# Designing a nanobody against a DUF6869 protein

The target was a DUF6869 domain-containing protein from the PVC group, or possibly one domain of it: MENANQIKKVSTLVDAWFAGEHTMFDSCTEEPEIAWQAILEISQRDLTDEQRALLAGGPLETLLSWHGGSFIDRVVDEAKRSPRFRHLLGGVWRQDMPEEIWERIIKLRKDVW

The starting nanobody, numbered sequentially along its chain: QVQLVESGGGLVQAGGSLRLSCAVSGRTFSIKESGWFRQAPGKEREFVATIFTGDGTTLYADSVKGRFTISRDTAKNMVFLQMNSLKIEDTALYYCAVSHYNVRLYYRQAKFYNYWGQGTQVTVSS

The predicted pose of the binder on its target:
């Protein structure tokens, strides 16, 4: 499989994001599987409150806005597995999400911040 | 990339009104906040107003609340700042700014806005 190429693409996005580059949004819309893996990786690192807010209200929200139907089950599973990821959802807002996607997110999250 | 061009600045008497416009172009589908900042000579850039694209919520600095109104025309990718009851203290270079991030706790902080215009001068005379 081409996993080495995907791993490199994910690593590049993660590095760019920590360097302060705003490049992940194209991937959230056009390469959502790569973006999802980057969001997961970033979510597991030691984030400042500001970095967490940016991850939630930027890439994660954009991924769910554009591809919510494809990712909502995985978001639910990760939130149940990871209290850190569940907390992250508190910074996600509806935007243009379909009602059914948004309802699943608000039932999962505990604290809105 | 996103490009912003402000217009509508000028000289106006205290108590007067002025309307600023910001034309936003480029990859605009990912913009979540649009706002206005200003910078007077010798002072730090300060927050004026912002509007969230998702639900249209508007937020204002205390110093302009009740006098300024931010709005947008989604079809035209325009952001506006209606400034009424202008004071000499409103004299500044006004910048339009937009963000890819929806961060309700940090909307006042310039560092959370990704793209900036070059600014339009507003001068309020006595």
């Amino acid at each position: 499989m081409e996993n080495a190429n995907q791993i490199k693409k994910v690593s590049t996005l993660v590095d760019a994001w920590f360097a302060g580059e705003h490049t992940m949004f194209d991937s959230c819309t056009e390469e959502p599987e790569i973006a999802w893996q980057a969001i997961l990786e970033i979510s597991q690192r030691d984030l400042t409150d500001e970095q967490r807010a940016l991850l939630a209200g930027g890439p994660l929200e954009t991924l769910l806005s554009w591809h919510g139907g494809s990712f909502i089950d995985r978001v639910v599973d990760e939130a149940k597995r990871s209290p850190r990821f569940r907390h992250l959802l508190g910074g996600v807002w509806r935007q243009d999400m379909p009602e059914e996607i948004w309802e699943r997110i608000i039932k999962l999250r505990k604290d809105v911040w | 990339q996103v490009q912003l061009v402000e217009s509508g600045g000028g000289l106006v008497q205290a108590g007067g009104s002025l309307r600023l416009s910001c034309a936003v172009s480029g990859r605009t589908f990912s913009i979540k906040e649009s706002g206005w900042f200003r910078q007077a000579p010798g002072k730090e850039r300060e927050f004026v107003a912002t509007i969230f694209t998702g639900d249209g919520t508007t937020l204002y600095a205390d110093s302009v609340k009740g006098r300024f109104t931010i709005s947008r025309d989604t079809a035209k990718n325009m952001v506006f700042l209606q400034m009424n009851s202008l004071k000499i203290e409103d004299t500044a270079l006004y910048y339009c700014a937009v963000s890819h991030y929806n961060v309700r706790l940090y909307y006042r902080q310039a560092k959370f806005y990704n793209y900036w215009g070059q600014g339009t001068q507003v001068t309020v005379s006595s």

All structures and binding outcomes here were predicted by computer, not measured.

## 1. G54V/Q109F

In the starting design, the first template, Gly54 (CDR2) grazed target Gln95 and Gln109 (CDR3) grazed target Glu50. Predicted recognition of the target was poorer in this mutant. It could not be placed reliably on the target, and neither change could be singled out.

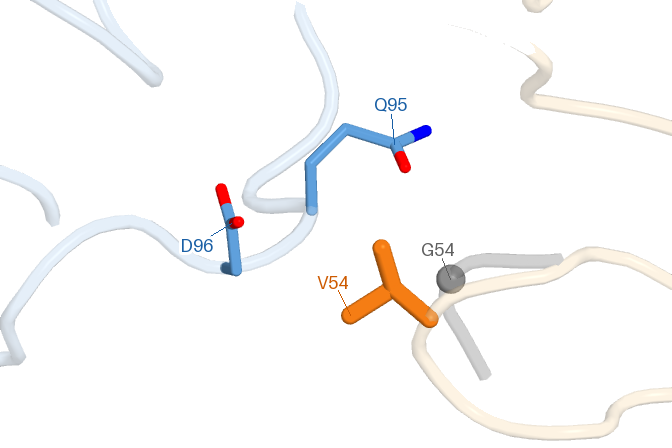
G54V near target Gln95 and Asp96, with the old side chain gray, the new one orange and target residues blue. These views use one predicted model apiece and draw its polar contacts as dashes; the text counts only contacts that most of the models share.

## 2. R104I

Arg104 in CDR3 lay against target Trp93. Versus the template, the mutant was probably a far weaker binder. No dependable binding geometry emerged. Arginine can stack its flat, charged tip on a tryptophan ring, an interaction that isoleucine may have been unable to replace.

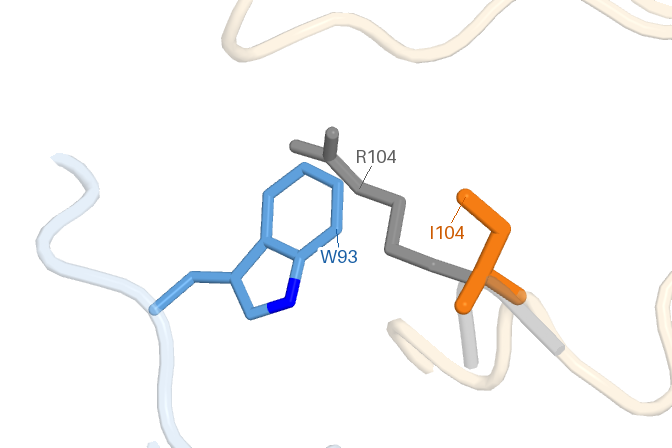
R104I beside target Trp93.

## 3. K32D

Lys32 in CDR1 formed a salt bridge with target Glu61, hydrogen-bonded to Thr62 and the backbone of Gly57 and Gly58, and rested against Gln95. K32D was likely a setback. Asp32 touched and hydrogen-bonded to Gln95 but lost the other partners, while binder Asn102 stopped packing against target Gly57. Putting a negative charge near Glu61 presumably turned attraction into repulsion.

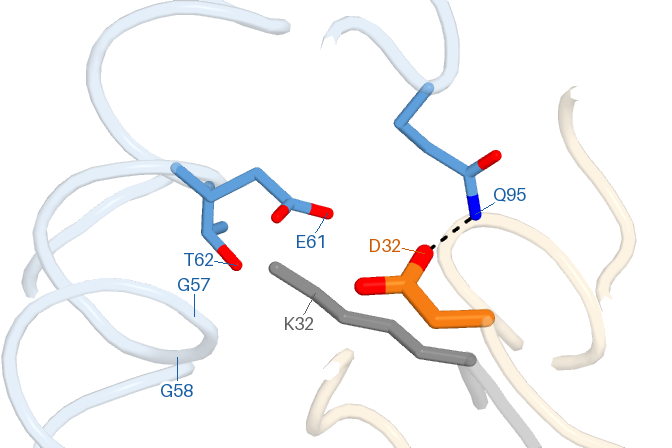
K32D with target Gly57, Gly58, Glu61, Thr62 and Gln95.

## 4. S30F

Ser30 in CDR1 had no lasting contact with the target. The predicted effect of S30F on binding was favorable, and the mutant became the template. Phe30 settled against target Phe25, Asp26, Thr29 and Thr62. Its large ring probably buried helical surface that serine was too small to reach.

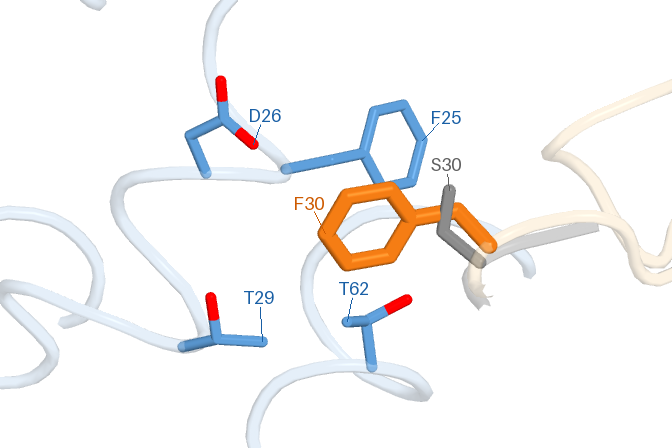
S30F with target Phe25, Asp26, Thr29 and Thr62.

## 5. R104P/L105E

In CDR3, Arg104 leaned on target Trp93 and Leu105 on target Trp113. Modelled recognition was much poorer than in the template. Pro104 only brushed Trp93, Glu105 found no stable partner, and binder Lys32 no longer packed against target Gln95. Uncovering both tryptophans plausibly explained the result, although proline could also have distorted the loop.

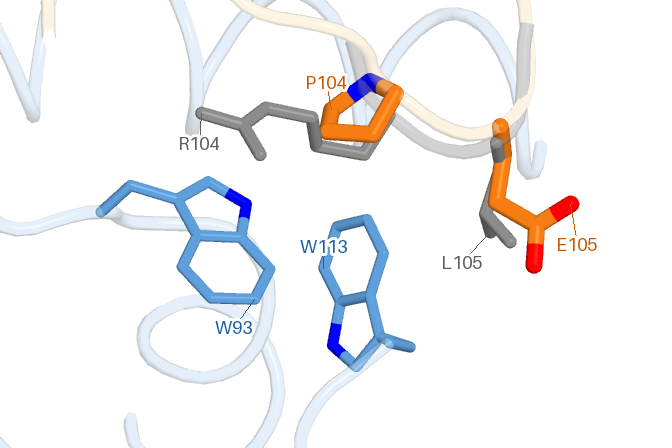
R104P/L105E with target Trp93 and Trp113.

## 6. Y106E

Tyr106 in CDR3 covered target Glu50 and Ala53. This mutant was probably a much weaker binder than the template. Glu106 made no steady contact. Elsewhere, binder Arg104 reached target Trp113, but binder Phe30 lost Phe25 and Thr62, and Asn102 lost its packing on Gly57. Removing the ring likely mattered, perhaps compounded by repulsion from the target's acidic Asp49 and Glu50.

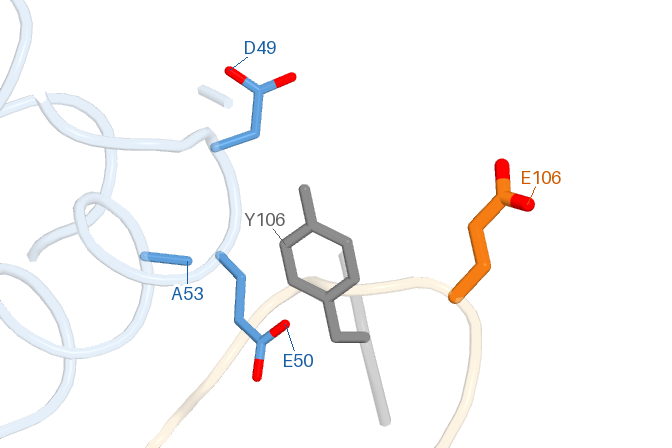
Y106E with target Asp49, Glu50 and Ala53.

## 7. Y101W

Tyr101 in CDR3 hydrogen-bonded to target His22 and nestled among His22, Phe25, Leu54 and Gly58. Y101W was predicted to be a setback. Trp101 kept the packing except with Gly58, but neither it nor binder Asn114 retained a hydrogen bond to His22. The site seemed to suit the size and polar groups of tyrosine better than a bulkier ring.

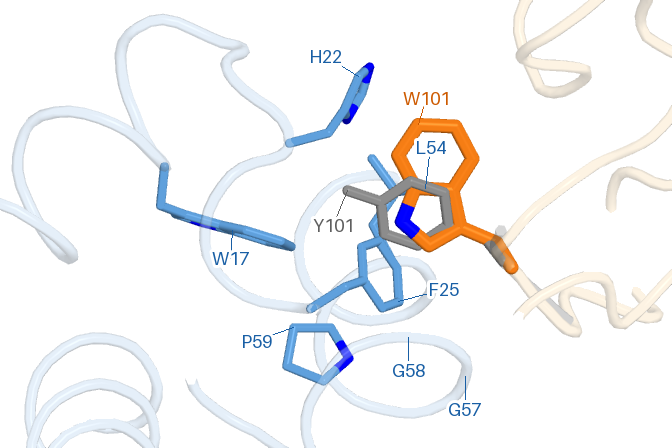
Y101W amid target Trp17, His22, Phe25, Leu54, Gly57, Gly58 and Pro59.

## 8. N102L/R104L

Asn102 in CDR3 made a backbone-to-backbone hydrogen bond with target Gly57, hydrogen-bonded to Glu61, and packed against both and Trp93. Arg104 also touched Trp93. The computed effect of N102L/R104L on binding was strongly detrimental, and the mutant's placement was uncertain. Leucine lacks asparagine's hydrogen-bonding amide, but losing Arg104 might have sufficed, as in mutant 2.

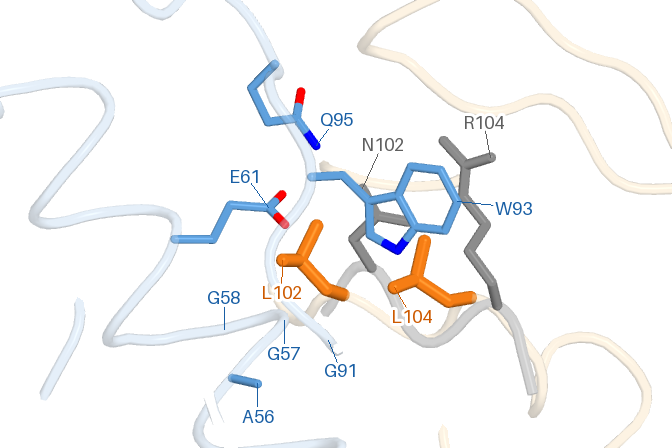
N102L/R104L laid onto the template's pose, with target Ala56, Gly57, Gly58, Glu61, Gly91, Trp93 and Gln95.

## 9. Y106H

The template's Tyr106 rested on target Glu50 and Ala53. With histidine there, predicted recognition was far poorer. His106 just skimmed Ala53, and binder Asn102 again lost its packing on target Gly57. Aromaticity alone seemed insufficient, perhaps because the smaller, more polar ring covered too little of the helix.

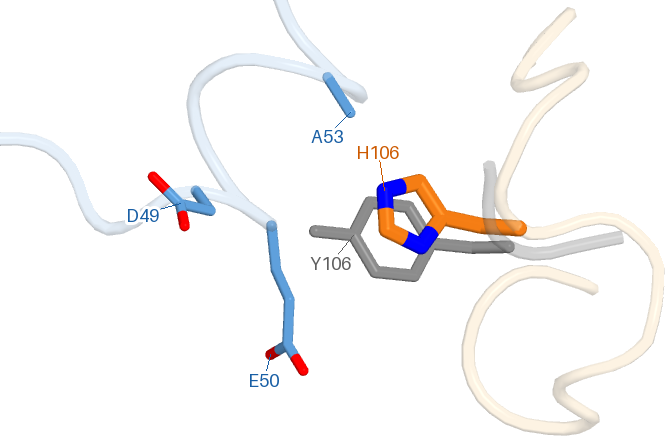
Y106H with target Asp49, Glu50 and Ala53.

## 10. K32L

Lys32 linked CDR1 to target Glu61, Thr62 and the Gly57–Gly58 backbone through polar bonds, and also touched Gln95. Versus the template, the mutant was probably a far weaker binder. Its position on the target could not be settled. Like aspartate, leucine lacks the long reach and amino group that this site apparently favored.

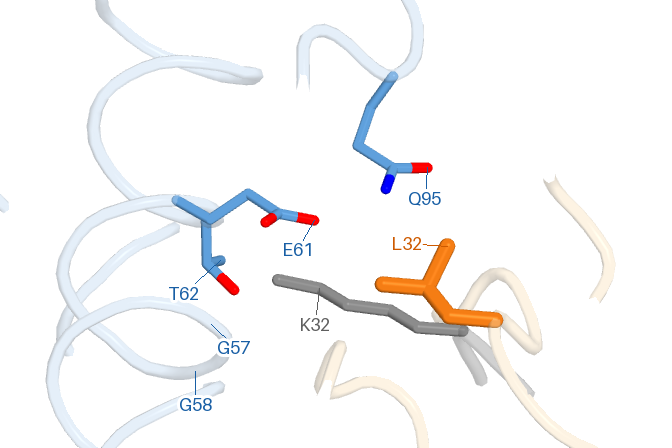
K32L with target Gly57, Gly58, Glu61, Thr62 and Gln95.

## 11. A110P

Ala110 in CDR3 made no persistent contact with the target. A110P was likely a wash, and the template kept its alanine. Pro110 also stayed clear of the target, and the loop apparently tolerated its rigid backbone.

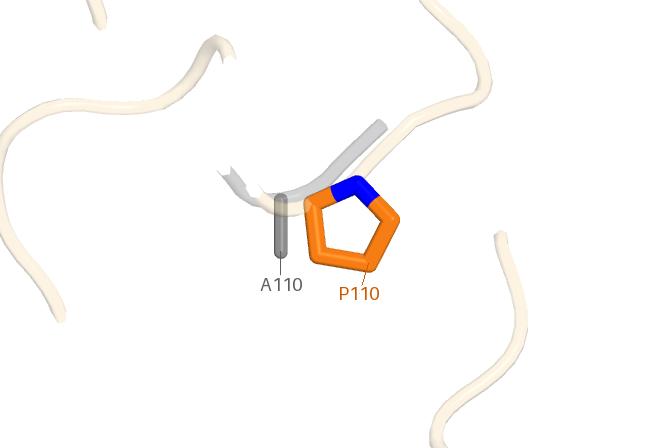
A110P, with no target residue close enough to be drawn.

## 12. T53P/R104E

Thr53 in CDR2 lightly touched target Gln95, while Arg104 lay on target Trp93. The predicted effect on binding was severely detrimental, and no reliable complex was obtained. Glutamate's negative charge may have been a poor match for the electron-rich tryptophan face, but proline's contribution could not be separated.

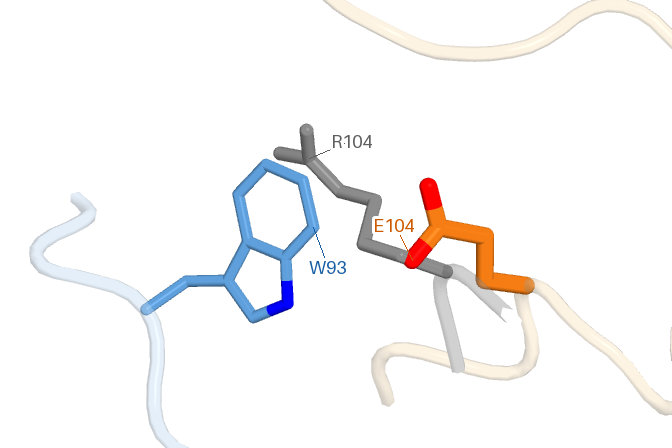
The R104E change beside target Trp93.

## 13. H100L

His100 in CDR3 packed against target Phe25. In the H100L mutant, modelled recognition was improved, making it the new template. Leu100 kept Phe25 and also reached target His22. A more hydrophobic side chain probably sat better against these rings.

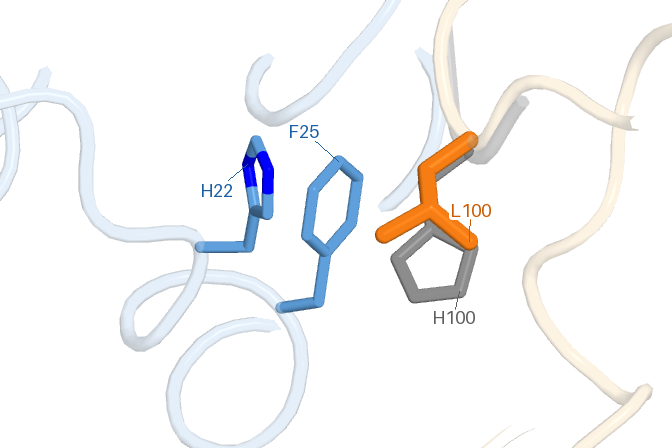
H100L with target His22 and Phe25.

## 14. L100W/R108N

Leu100 touched target His22 and Phe25, whereas Arg108, also in CDR3, had no regular partner on the target. This mutant was probably a stronger binder than the template, and both changes were carried forward. Trp100 touched the same rings and Asn108 remained unengaged, while binder Lys32 lost its hydrogen bonds to the target's Gly57–Gly58 backbone. Tryptophan may have offered a broader packing surface, but the contacts showed no clear gain and neither change was tested alone.

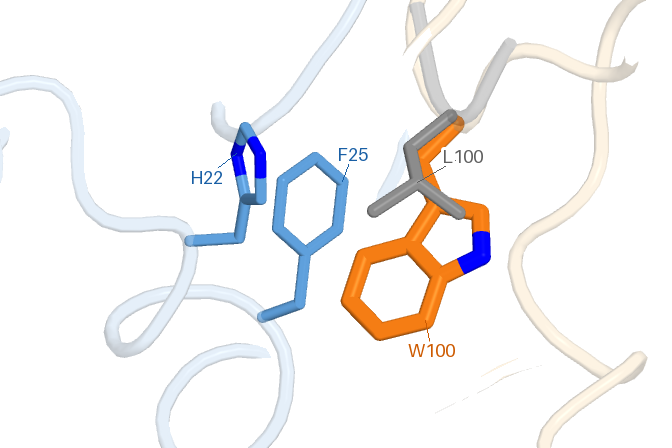
The L100W change with target His22 and Phe25.

## 15. W100L/Y101M

Trp100 lay against target His22 and Phe25. Tyr101 hydrogen-bonded to His22 and packed with it, Phe25, Leu54, Gly58 and Pro59. W100L/Y101M was likely a major setback. Leu100 touched Thr23 and Phe25, and Met101 kept only its packing with His22, Leu54 and Gly58. Binder Lys32 regained its Gly57 hydrogen bond and traded packing on Glu61 for a salt bridge, while binder Phe30 lost Thr29 and Thr62. Since Leu100 had served in an earlier template, losing the tyrosine ring and hydroxyl was the likelier cause, though it was not isolated.

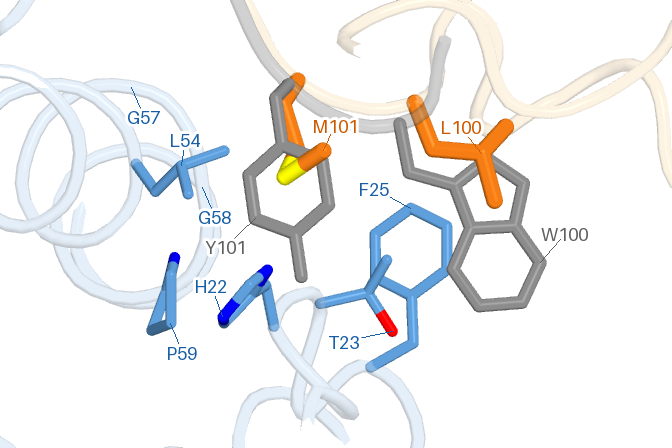
W100L/Y101M with target His22, Thr23, Phe25, Leu54, Gly57, Gly58 and Pro59.

## 16. R104I

The change from mutant 2 was repeated on the current template, where Arg104 still met target Trp93. Its predicted effect on binding was strongly detrimental. This time Ile104 did pack against Trp93, so the contacts alone did not explain the drop. Arginine's charge or flat shape may have mattered more than simple touch.

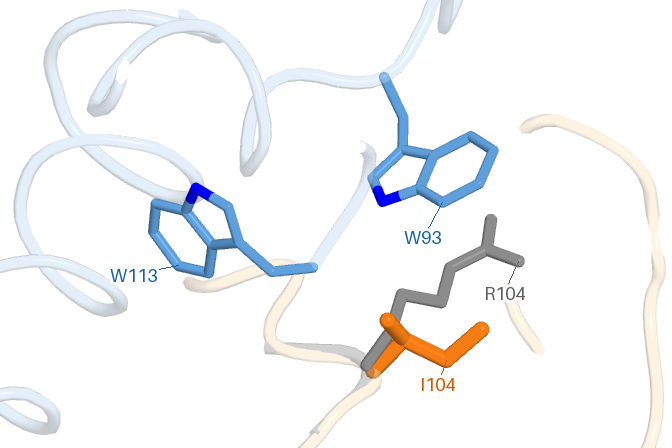
R104I with target Trp93 and Trp113.

## 17. Y106R

Tyr106 still spanned target Glu50 and Ala53. Computed recognition in the Y106R mutant was far poorer than in the template. Arg106 packed only against Ala53, forming no salt bridge with the nearby acids, and binder Val103 lost target Leu54. With either charge and a smaller ring all faring badly, tyrosine's broad face was probably what counted.

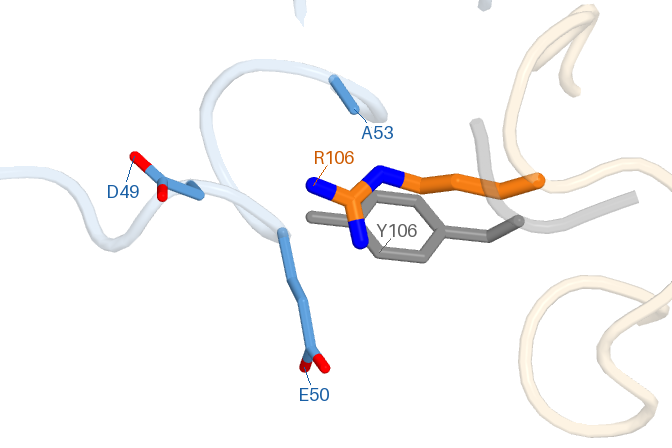
Y106R with target Asp49, Glu50 and Ala53.

## What this target wants from a binder

The best design was mutant 14, carrying S30F/H100W/R108N relative to the start: QVQLVESGGGLVQAGGSLRLSCAVSGRTFFIKESGWFRQAPGKEREFVATIFTGDGTTLYADSVKGRFTISRDTAKNMVFLQMNSLKIEDTALYYCAVSWYNVRLYYNQAKFYNYWGQGTQVTVSS

It was predicted to bind far better than the starting nanobody, with a confidently modelled interface.

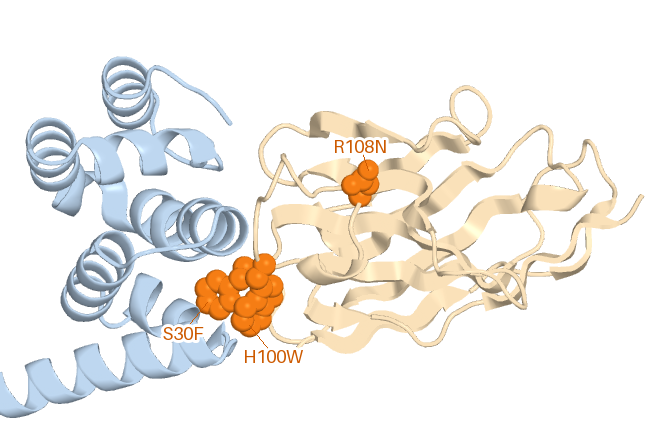
The final complex, with the target pale blue, the binder pale orange and side chains that differ from the start as orange spheres.

The predictions favored hydrophobic bulk around target Phe25: phenylalanine at binder position 30, and leucine or tryptophan at 100. They favored tyrosine at 101 for packing and hydrogen bonding to target His22, arginine at 104 against Trp93, tyrosine at 106 over Glu50 and Ala53, and lysine at 32 beside Glu61 and Thr62.

Binder Asn102, bonded to target Gly57 and Glu61, and Leu105, against Trp113, also looked worth keeping, though neither was changed alone. Untested support came from salt bridges of binder Arg27 to Asp26 and Lys111 to Glu50, and from packing of Phe29 on Trp66, Val103 and Phe112 on Leu54, and Asn114 on His22.

The predictions argued against acidic side chains near target Glu50 or Glu61, aliphatic substitutes for binder Lys32 or Arg104, and replacing binder Tyr101 or Tyr106, even with another aromatic ring.